Client: The target is the crossover junction endodeoxyribonuclease RuvC from candidate-phyla bacteria: MVGTGYGLIEPVPAGVVVLDSGVISTSADLPLETRIHWIYDAVRRVLEAHTPTMLVLEDLYAEYRFPRTALLMAHARGVICLAARQCDVTVLALAPAEVKRAVAANGAASKHQVQHSVRRLLKLDALPTPSHVADALALALTGFSRLGGRLT

The starting nanobody, numbered sequentially along its chain, is: QVQLQESGGGLVQAGGSLRLSCTTSGFTSNLYTISWFRQAPGEEREFVGAIDVIGGKTQYADSVEGRFTISRDNAKNTFYLQMNSLKTEDTAVYYCARDNSPAIIRTYARLYAVWGQGTQVTVSS

Co-folded model of the target and the binder:
Amino acid sequence: MVGTGYGLIEPVPAGVVVLDSGVISTSADLPLETRIHWIYDAVRRVLEAHTPTMLVLEDLYAEYRFPRTALLMAHARGVICLAARQCDVTVLALAPAEVKRAVAANGAASKHQVQHSVRRLLKLDALPTPSHVADALALALTGFSRLGGRLT
Amino acid sequence: QVQLQESGGGLVQAGGSLRLSCTTSGFTSNLYTISWFRQAPGEEREFVGAIDVIGGKTQYADSVEGRFTISRDNAKNTFYLQMNSLKTEDTAVYYCARDNSPAIIRTYARLYAVWGQGTQVTVSS
């Protein structure tokens, strides 16, 4: 994975709006400890700039088919959780099927179906892109729903 | 002061190619990201792709990945957007923008403070 997508939403009287979105980049050429430090620093900057009440991330245990990739994602997940804890931000982990069910009403929804659902729920003019940004926004919307928010 | 100027827009038939340029001036730091956005009439600016200047890493919108390529010419302080296999839905005003946050490629246009003036790309059927 060359980059990690993130998305930030805020509830407003008319629904939910996007405040920030993007990709946190790292180079595959760098040592592991340098890559996770960059991810940590970037996540911390986002959390400090916006002070969210919750960080939502995807559960990784289902990725056994590619063990090296799964280990790298677990290291990235670990430093994201550390940054959240140090900023007193609550962490919620969600399964991919739960996210798809919440935003697209279909636990087996395609990537394109998720992108369209996120666009509709956030009232965006264009499909959210690249796809891992759309996935991050879907995670945020699912977390909002879990806290009792209405996805309308 | 930091300034960006796009050029290279025009009319091209579907399936064709076009290369846009973003010329930079007034930069005081080497720690930045250059992004391309596009805006069709009546729509908000849509992320197209970006390059992190230090790392040279690129990210692309799903709709253009494999067709568009971002590169840099260090000798001219110029960034390029090479657009291949153009489709009518690629018709838009194309903008380059700068963000001072290395390693973070922001895809939300409203967070960018430094923009070029834009160049029109029209893809006819």
């Amino acid at each position: 994975m060359v980059g990690t997508g993130y998305g930030l939403i805020e509830p407003v009287p008319a629904g939910v709006v996007v405040l920030d979105s993007g990709v946190i980049s790292t180079s595959a050429d760098l040592p592991l400890e340098t890559r996770i430090h960059w991810i940590y620093d970037a996540v911390r900057r986002v959390l400090e700039a916006h002070t969210p009440t919750m960080l939502v991330l995807e559960d990784l245990y289902a990725e056994y088919r590619f063990p090296r990739t799964a280990l790298l994602m677990a290291h990235a997940r670990g430093v994201i959780c550390l940054a959240a804890r140090q900023c007193d931000v609550t962490v919620l982990a969600l399964a991919p099927a739960e996210v798809k069910r919440a935003v697209a009403a279909n636990g087996a929804a395609s990537k394109h179906q998720v992108q369209h659902s996120v666009r509709r729920l956030l009232k965006l003019d264009a499909l959210p892109t690249p796809s891992h940004v759309a996935d991050a926004l879907a995670l945020a919307l699912t977390g909002f729903s879990r806290l009792g928010g209405r996805l309308t | 002061q930091v300034q960006l100027q796009e050029s290279g827009g025009g009319l091209v038939q579907a399936g064709g190619s076009l290369r846009l340029s973003c010329t930079t001036s007034g930069f005081t730091s080497n720690l930045y990201t250059i992004s391309w956005f596009r805006q069709a009439p009546g729509e908000e600016r849509e992320f197209v792709g970006a390059i992190d200047v230090i790392g040279g890493k690129t990210q692309y919108a799903d709709s253009v990945e494999g067709r568009f390529t971002i590169s840099r010419d260090n000798a001219k302080n110029t960034f390029y957007l090479q657009m291949n296999s153009l489709k009518t839905e690629d018709t838009a005003v194309y903008y380059c923008a700068r963000d001072n946050s290395p390693a973070i490629i922001r895809t939300y246009a409203r967070l960018y403070a430094v923009w070029g003036q834009g160049t029109q790309v029209t893809v006819s059927s």

Consultant: All structures and binding effects here are inferred by computation, not observed in experiments.

Client: The first step is G55Q/I105M. In the nanobody's CDR2, G55 has no steady target contact, while I105 in CDR3 pairs backbones with target V23. What happens?

Consultant: The pair is predicted to boost binding and becomes the running best. Q55 hydrogen-bonds to the backbone of target S25 and S27 and rests against T26 and W38. M105 keeps the backbone bond, while binder E46 loses contact with target A126. Filling the space beside position 55 plausibly helps, but neither edit can be credited alone.

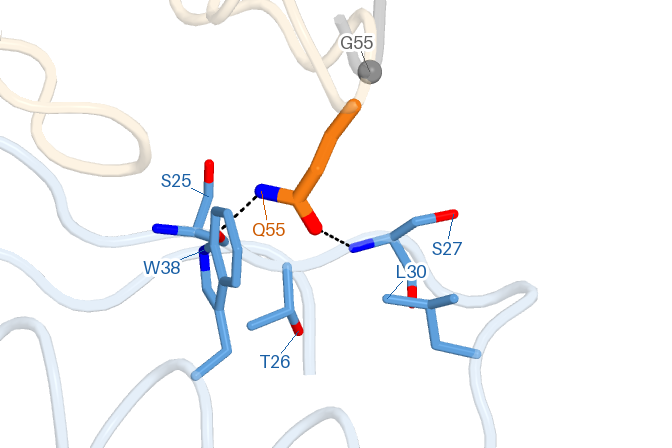
G55Q is shown with the old residue gray, the new one orange, and target S25, T26, S27, L30 and W38 blue. Each close-up shows one of several predicted models, with close polar atoms joined by dashes; the discussion ignores those that don't recur across predictions.

Client: What about T107Y? This CDR3 threonine hydrogen-bonds to the backbone and side chain of target S21 and touches G22.

Consultant: That is a predicted loss, so T107 stays. No reliable bound arrangement emerges. With the two backbones so close, there may be too little room for a ring.

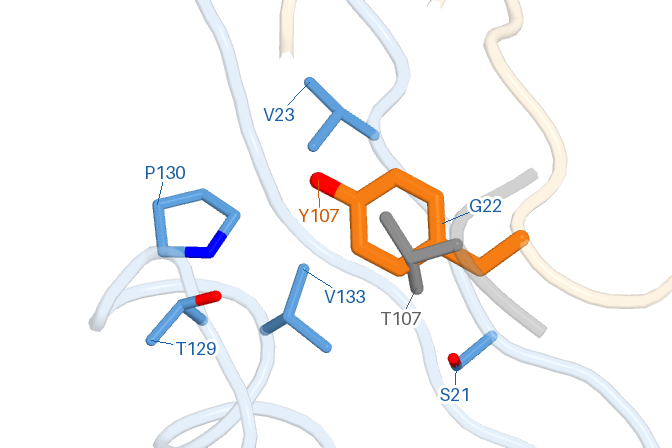
T107Y is shown near target S21, G22, P130 and V133.

Client: Binder R106, also in CDR3, forms a salt bridge with target D20. How does R106Y fare?

Consultant: It is predicted to diminish binding sharply and is dropped. The variant cannot be placed confidently, but tyrosine lacks the positive charge that complements D20, a likely cause.

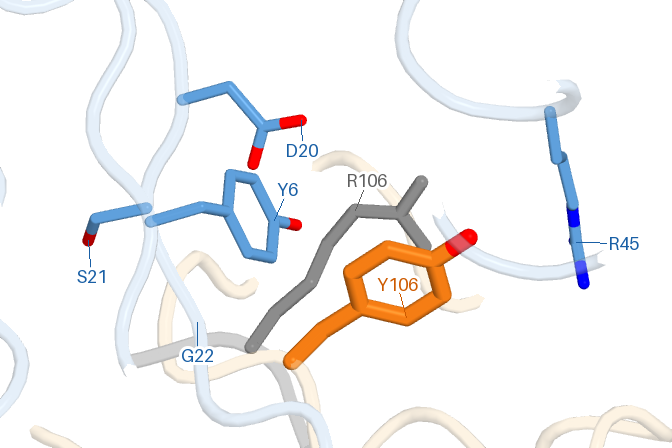
R106Y appears with target Y6, D20 and R45.

Client: And Q55W, replacing the glutamine that bonds to the target backbone at S25 and S27 and touches T26 and W38?

Consultant: Predicted binding is about unchanged, so Q55 remains. Tryptophan gives up those bonds but lies against target T26, S27, L30 and W38, and binder D52 gains a hydrogen bond to target S25. Broader packing may offset the lost polar contacts.

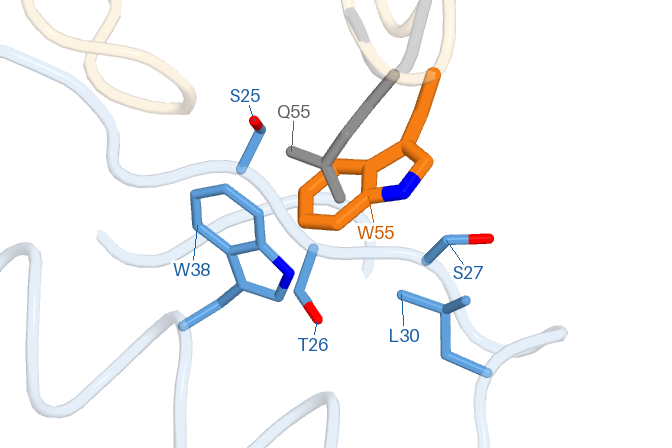
Q55W is drawn beside target T26, S27, L30 and W38.

Client: Next is A103M/T107W. A103 in CDR3 pairs backbones with target S25 and touches W38, while T107 meets target S21 and G22.

Consultant: The result is a large predicted loss, and neither edit is kept. There is no dependable structure to inspect. Given T107Y, I suspect the bulky tryptophan, though A103M could contribute.

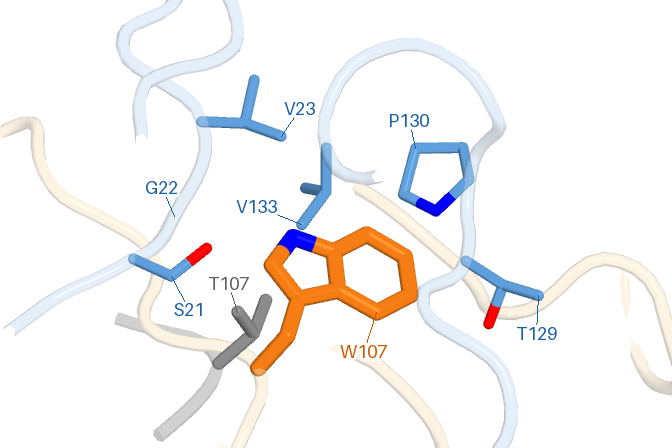
T107W is shown among target S21, G22, P130 and V133.

Client: What does T107K do at that same contact with target S21 and G22?

Consultant: It is predicted to diminish binding greatly, so the running best stands. Its contacts are uncertain. Lysine is flexible, but its length and charge probably suit the space near target P130 and V133 poorly.

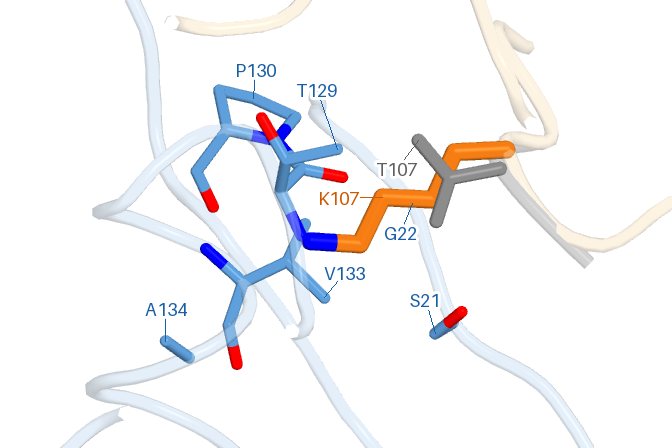
T107K is laid onto the earlier design's pose, beside target S21, G22, P130 and V133.

Client: Y108 in CDR3 hydrogen-bonds to the backbone of target V18 and lies along V18, L19 and D20. What about Y108F?

Consultant: There is no clear predicted change, and Y108 is retained. Phenylalanine loses the hydrogen bond but still touches V18 and L19, suggesting that the hydroxyl adds little.

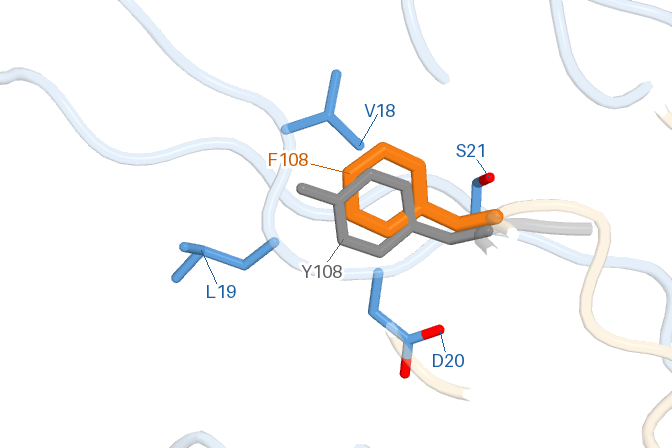
Y108F appears alongside target V18, L19, D20 and S21.

Client: And R106N/Y108N, changing both the partner of target D20 and the ring beside target V18?

Consultant: A large predicted loss follows, and both edits are set aside. The binding geometry is unresolved. Losing the salt bridge would fit R106Y, but this step cannot separate that from shrinking the ring to a small polar group.

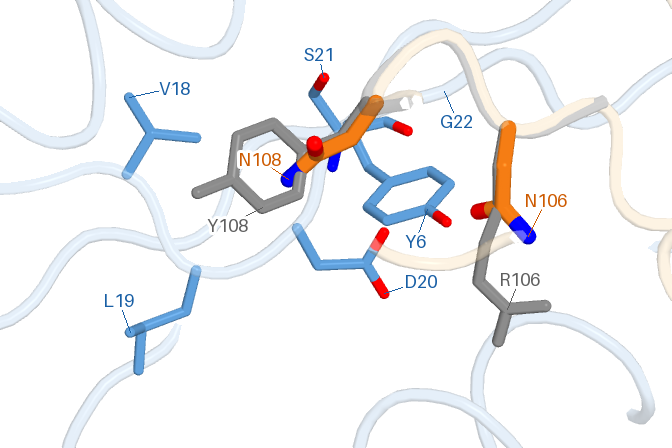
R106N/Y108N is overlaid on the earlier design's pose, with target V18, L19, D20 and S21.

Client: I104 in CDR3 nestles against target Y6 and A42. How does I104W compare?

Consultant: It is predicted to diminish binding severely, so I104 stays. No trustworthy placement results. Isoleucine sits between a target strand and a helix, where tryptophan is probably too large despite also being hydrophobic.

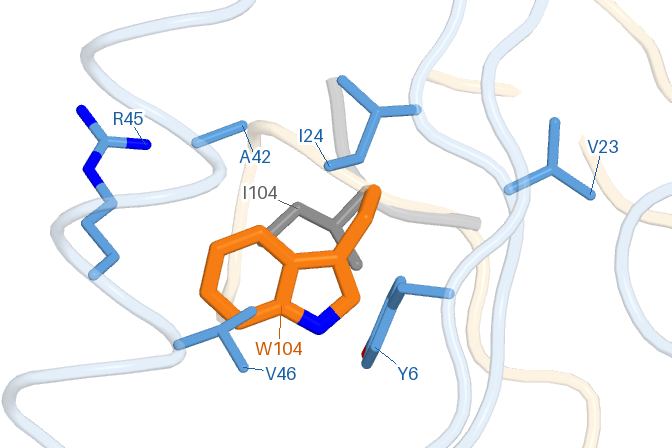
I104W is shown with target Y6, I24, A42 and V46.

Client: What about T107V, which removes the hydroxyl that bonds to target S21?

Consultant: Predicted binding holds about level, and the running best keeps threonine. Valine preserves the backbone pairing and touches target S21, G22 and V133. The hydrogen bond to target V18 passes from binder Y108 to R110. Being close to threonine in size, valine seems to fit where larger residues do not.

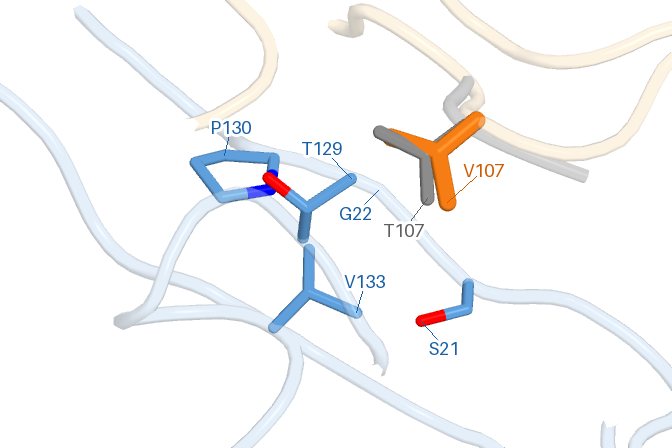
T107V is drawn near target S21, G22 and V133.

Client: In CDR2, K57 leans on target T26 and S27. What comes of K57S?

Consultant: A predicted gain, so it joins G55Q/I105M in the running best. Serine hydrogen-bonds to target S25, which binder M105 now touches too. A short polar side chain may settle against this loop more easily than a long charged one.

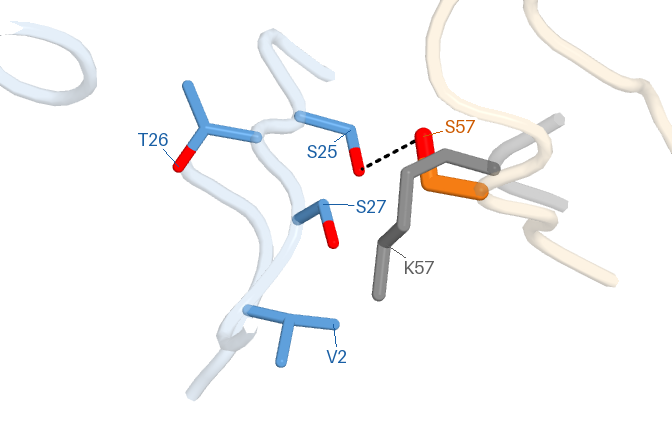
K57S appears beside target S25, T26 and S27.

Client: Next is P102L/R106P. P102 in CDR3 touches target W38 and bonds through its backbone to R45, while R106 pairs with target D20.

Consultant: Together they are predicted to diminish binding greatly, and neither is carried forward. The new contacts cannot be read reliably. Proline at 106 removes the charge and could distort the neighboring backbone pairing, although losing P102 may matter too.

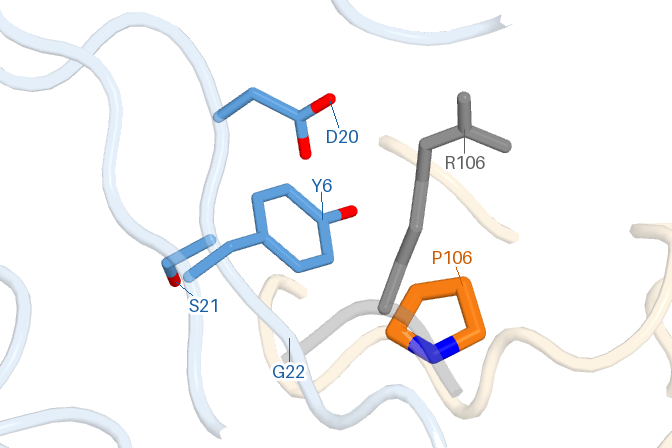
R106P is shown with target Y6, D20, S21 and G22.

Client: How about A103F/Y108I? The alanine meets target S25 and W38, and the tyrosine meets V18, L19 and D20.

Consultant: The prediction is essentially neutral, leaving the running best as it is. F103 keeps the backbone bond to S25 and the contact with W38. I108 touches target D20 and S21, while binder R110 bonds to the backbone of V18 and L19, and some neighboring packing is lost. Both positions look adaptable, though opposing effects could cancel.

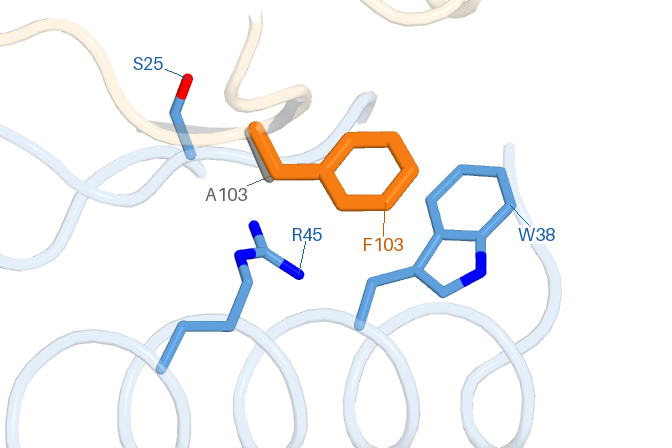
A103F is drawn with target S25, W38 and R45.

Client: And T107R, in place of the threonine against target S21 and G22?

Consultant: That brings a large predicted loss and is not kept. No convincing complex emerges. As with lysine, a long charged side chain probably cannot be accommodated here.

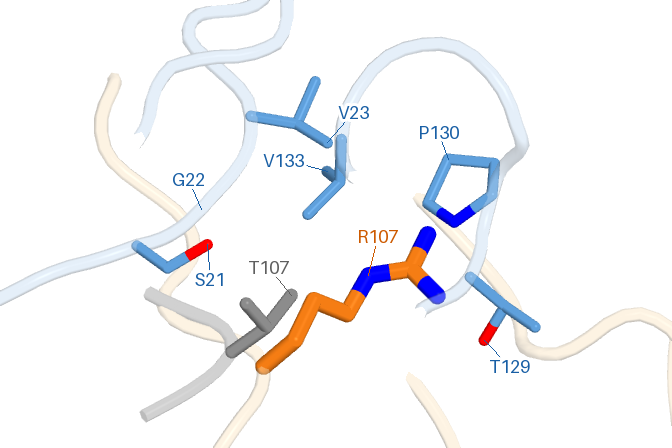
T107R appears among target S21, G22, P130 and V133.

Client: I54 in CDR2 only grazes target W38. What does I54V do?

Consultant: It leaves predicted binding much the same, so I54 remains. Valine rests against W38, suggesting that either branched hydrophobic residue serves at this edge.

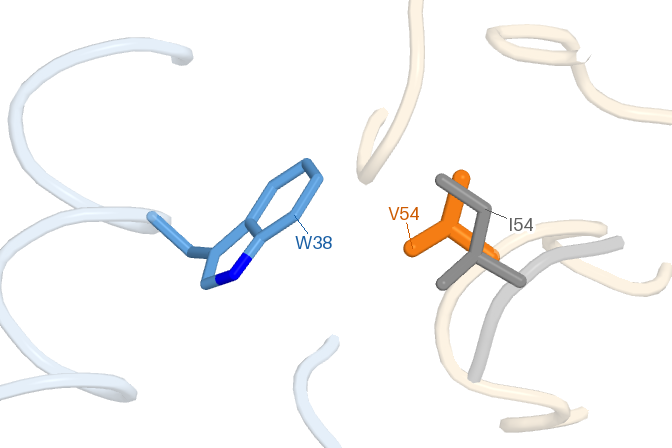
I54V is shown next to target W38.

Client: Binder M105 pairs backbones with target V23 and touches S25. How does M105N fare?

Consultant: It gives a large predicted loss, so methionine stays. The structure is uncertain, but both isoleucine and methionine support the backbone pairing, and a short polar asparagine may suit this strand less well.

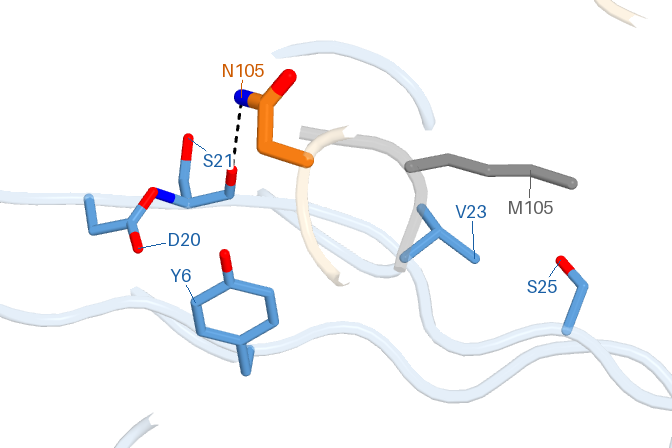
M105N is drawn with target S21, V23 and S25.

Client: What about T107V on the running best, G55Q/K57S/I105M? The threonine still bonds to target S21 and touches G22.

Consultant: Here it is predicted to boost binding, and it enters the running best. Valine again keeps the backbone bond and touches target S21, G22 and V133. Binder Y108 loses its bond to target V18, while binder Q59 gains one to target S25 and binder R106 lies against target D20. Nonpolar contact with V133 may help, but that also appears in the earlier, neutral T107V step, so the contacts do not fully explain the difference.

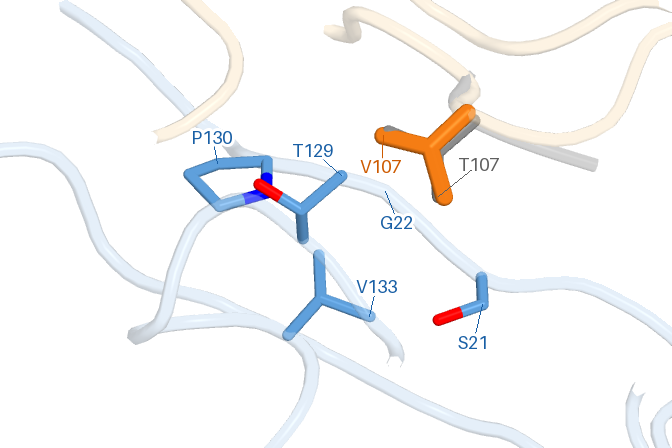
T107V is shown beside target S21, G22, P130 and V133.

Client: Which design ranks highest overall?

Consultant: The one carrying G55Q/K57S/I105M/T107V, a large predicted gain over the start, with moderate confidence in its modelled interface. Its sequence is: QVQLQESGGGLVQAGGSLRLSCTTSGFTSNLYTISWFRQAPGEEREFVGAIDVIQGSTQYADSVEGRFTISRDNAKNTFYLQMNSLKTEDTAVYYCARDNSPAIMRVYARLYAVWGQGTQVTVSS

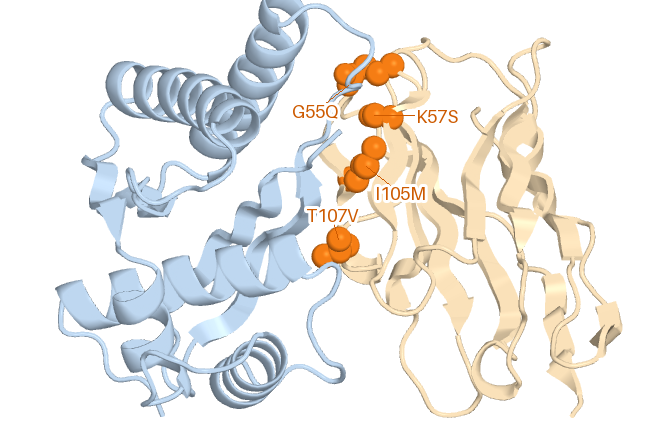
The whole complex shows the target in pale blue and the binder in pale orange, with side chains that differ from the start as orange spheres.

Client: What does this target want from a binder?

Consultant: The predictions favor a CDR3 whose positions 103, 105 and 107 pair backbones with target S25, V23 and S21. Along it, they favor a medium hydrophobic residue at 104, a nonpolar one at 105, arginine at 106 facing target D20, and compact valine or threonine at 107. In CDR2, they favor a side chain at 55 that reaches target T26 and W38, and a small polar residue at 57. Binder positions 54 and 108 allow conservative changes. The predictions argue against bulk or positive charge at 107, tryptophan at 104, asparagine at 105, and losing the arginine at 106.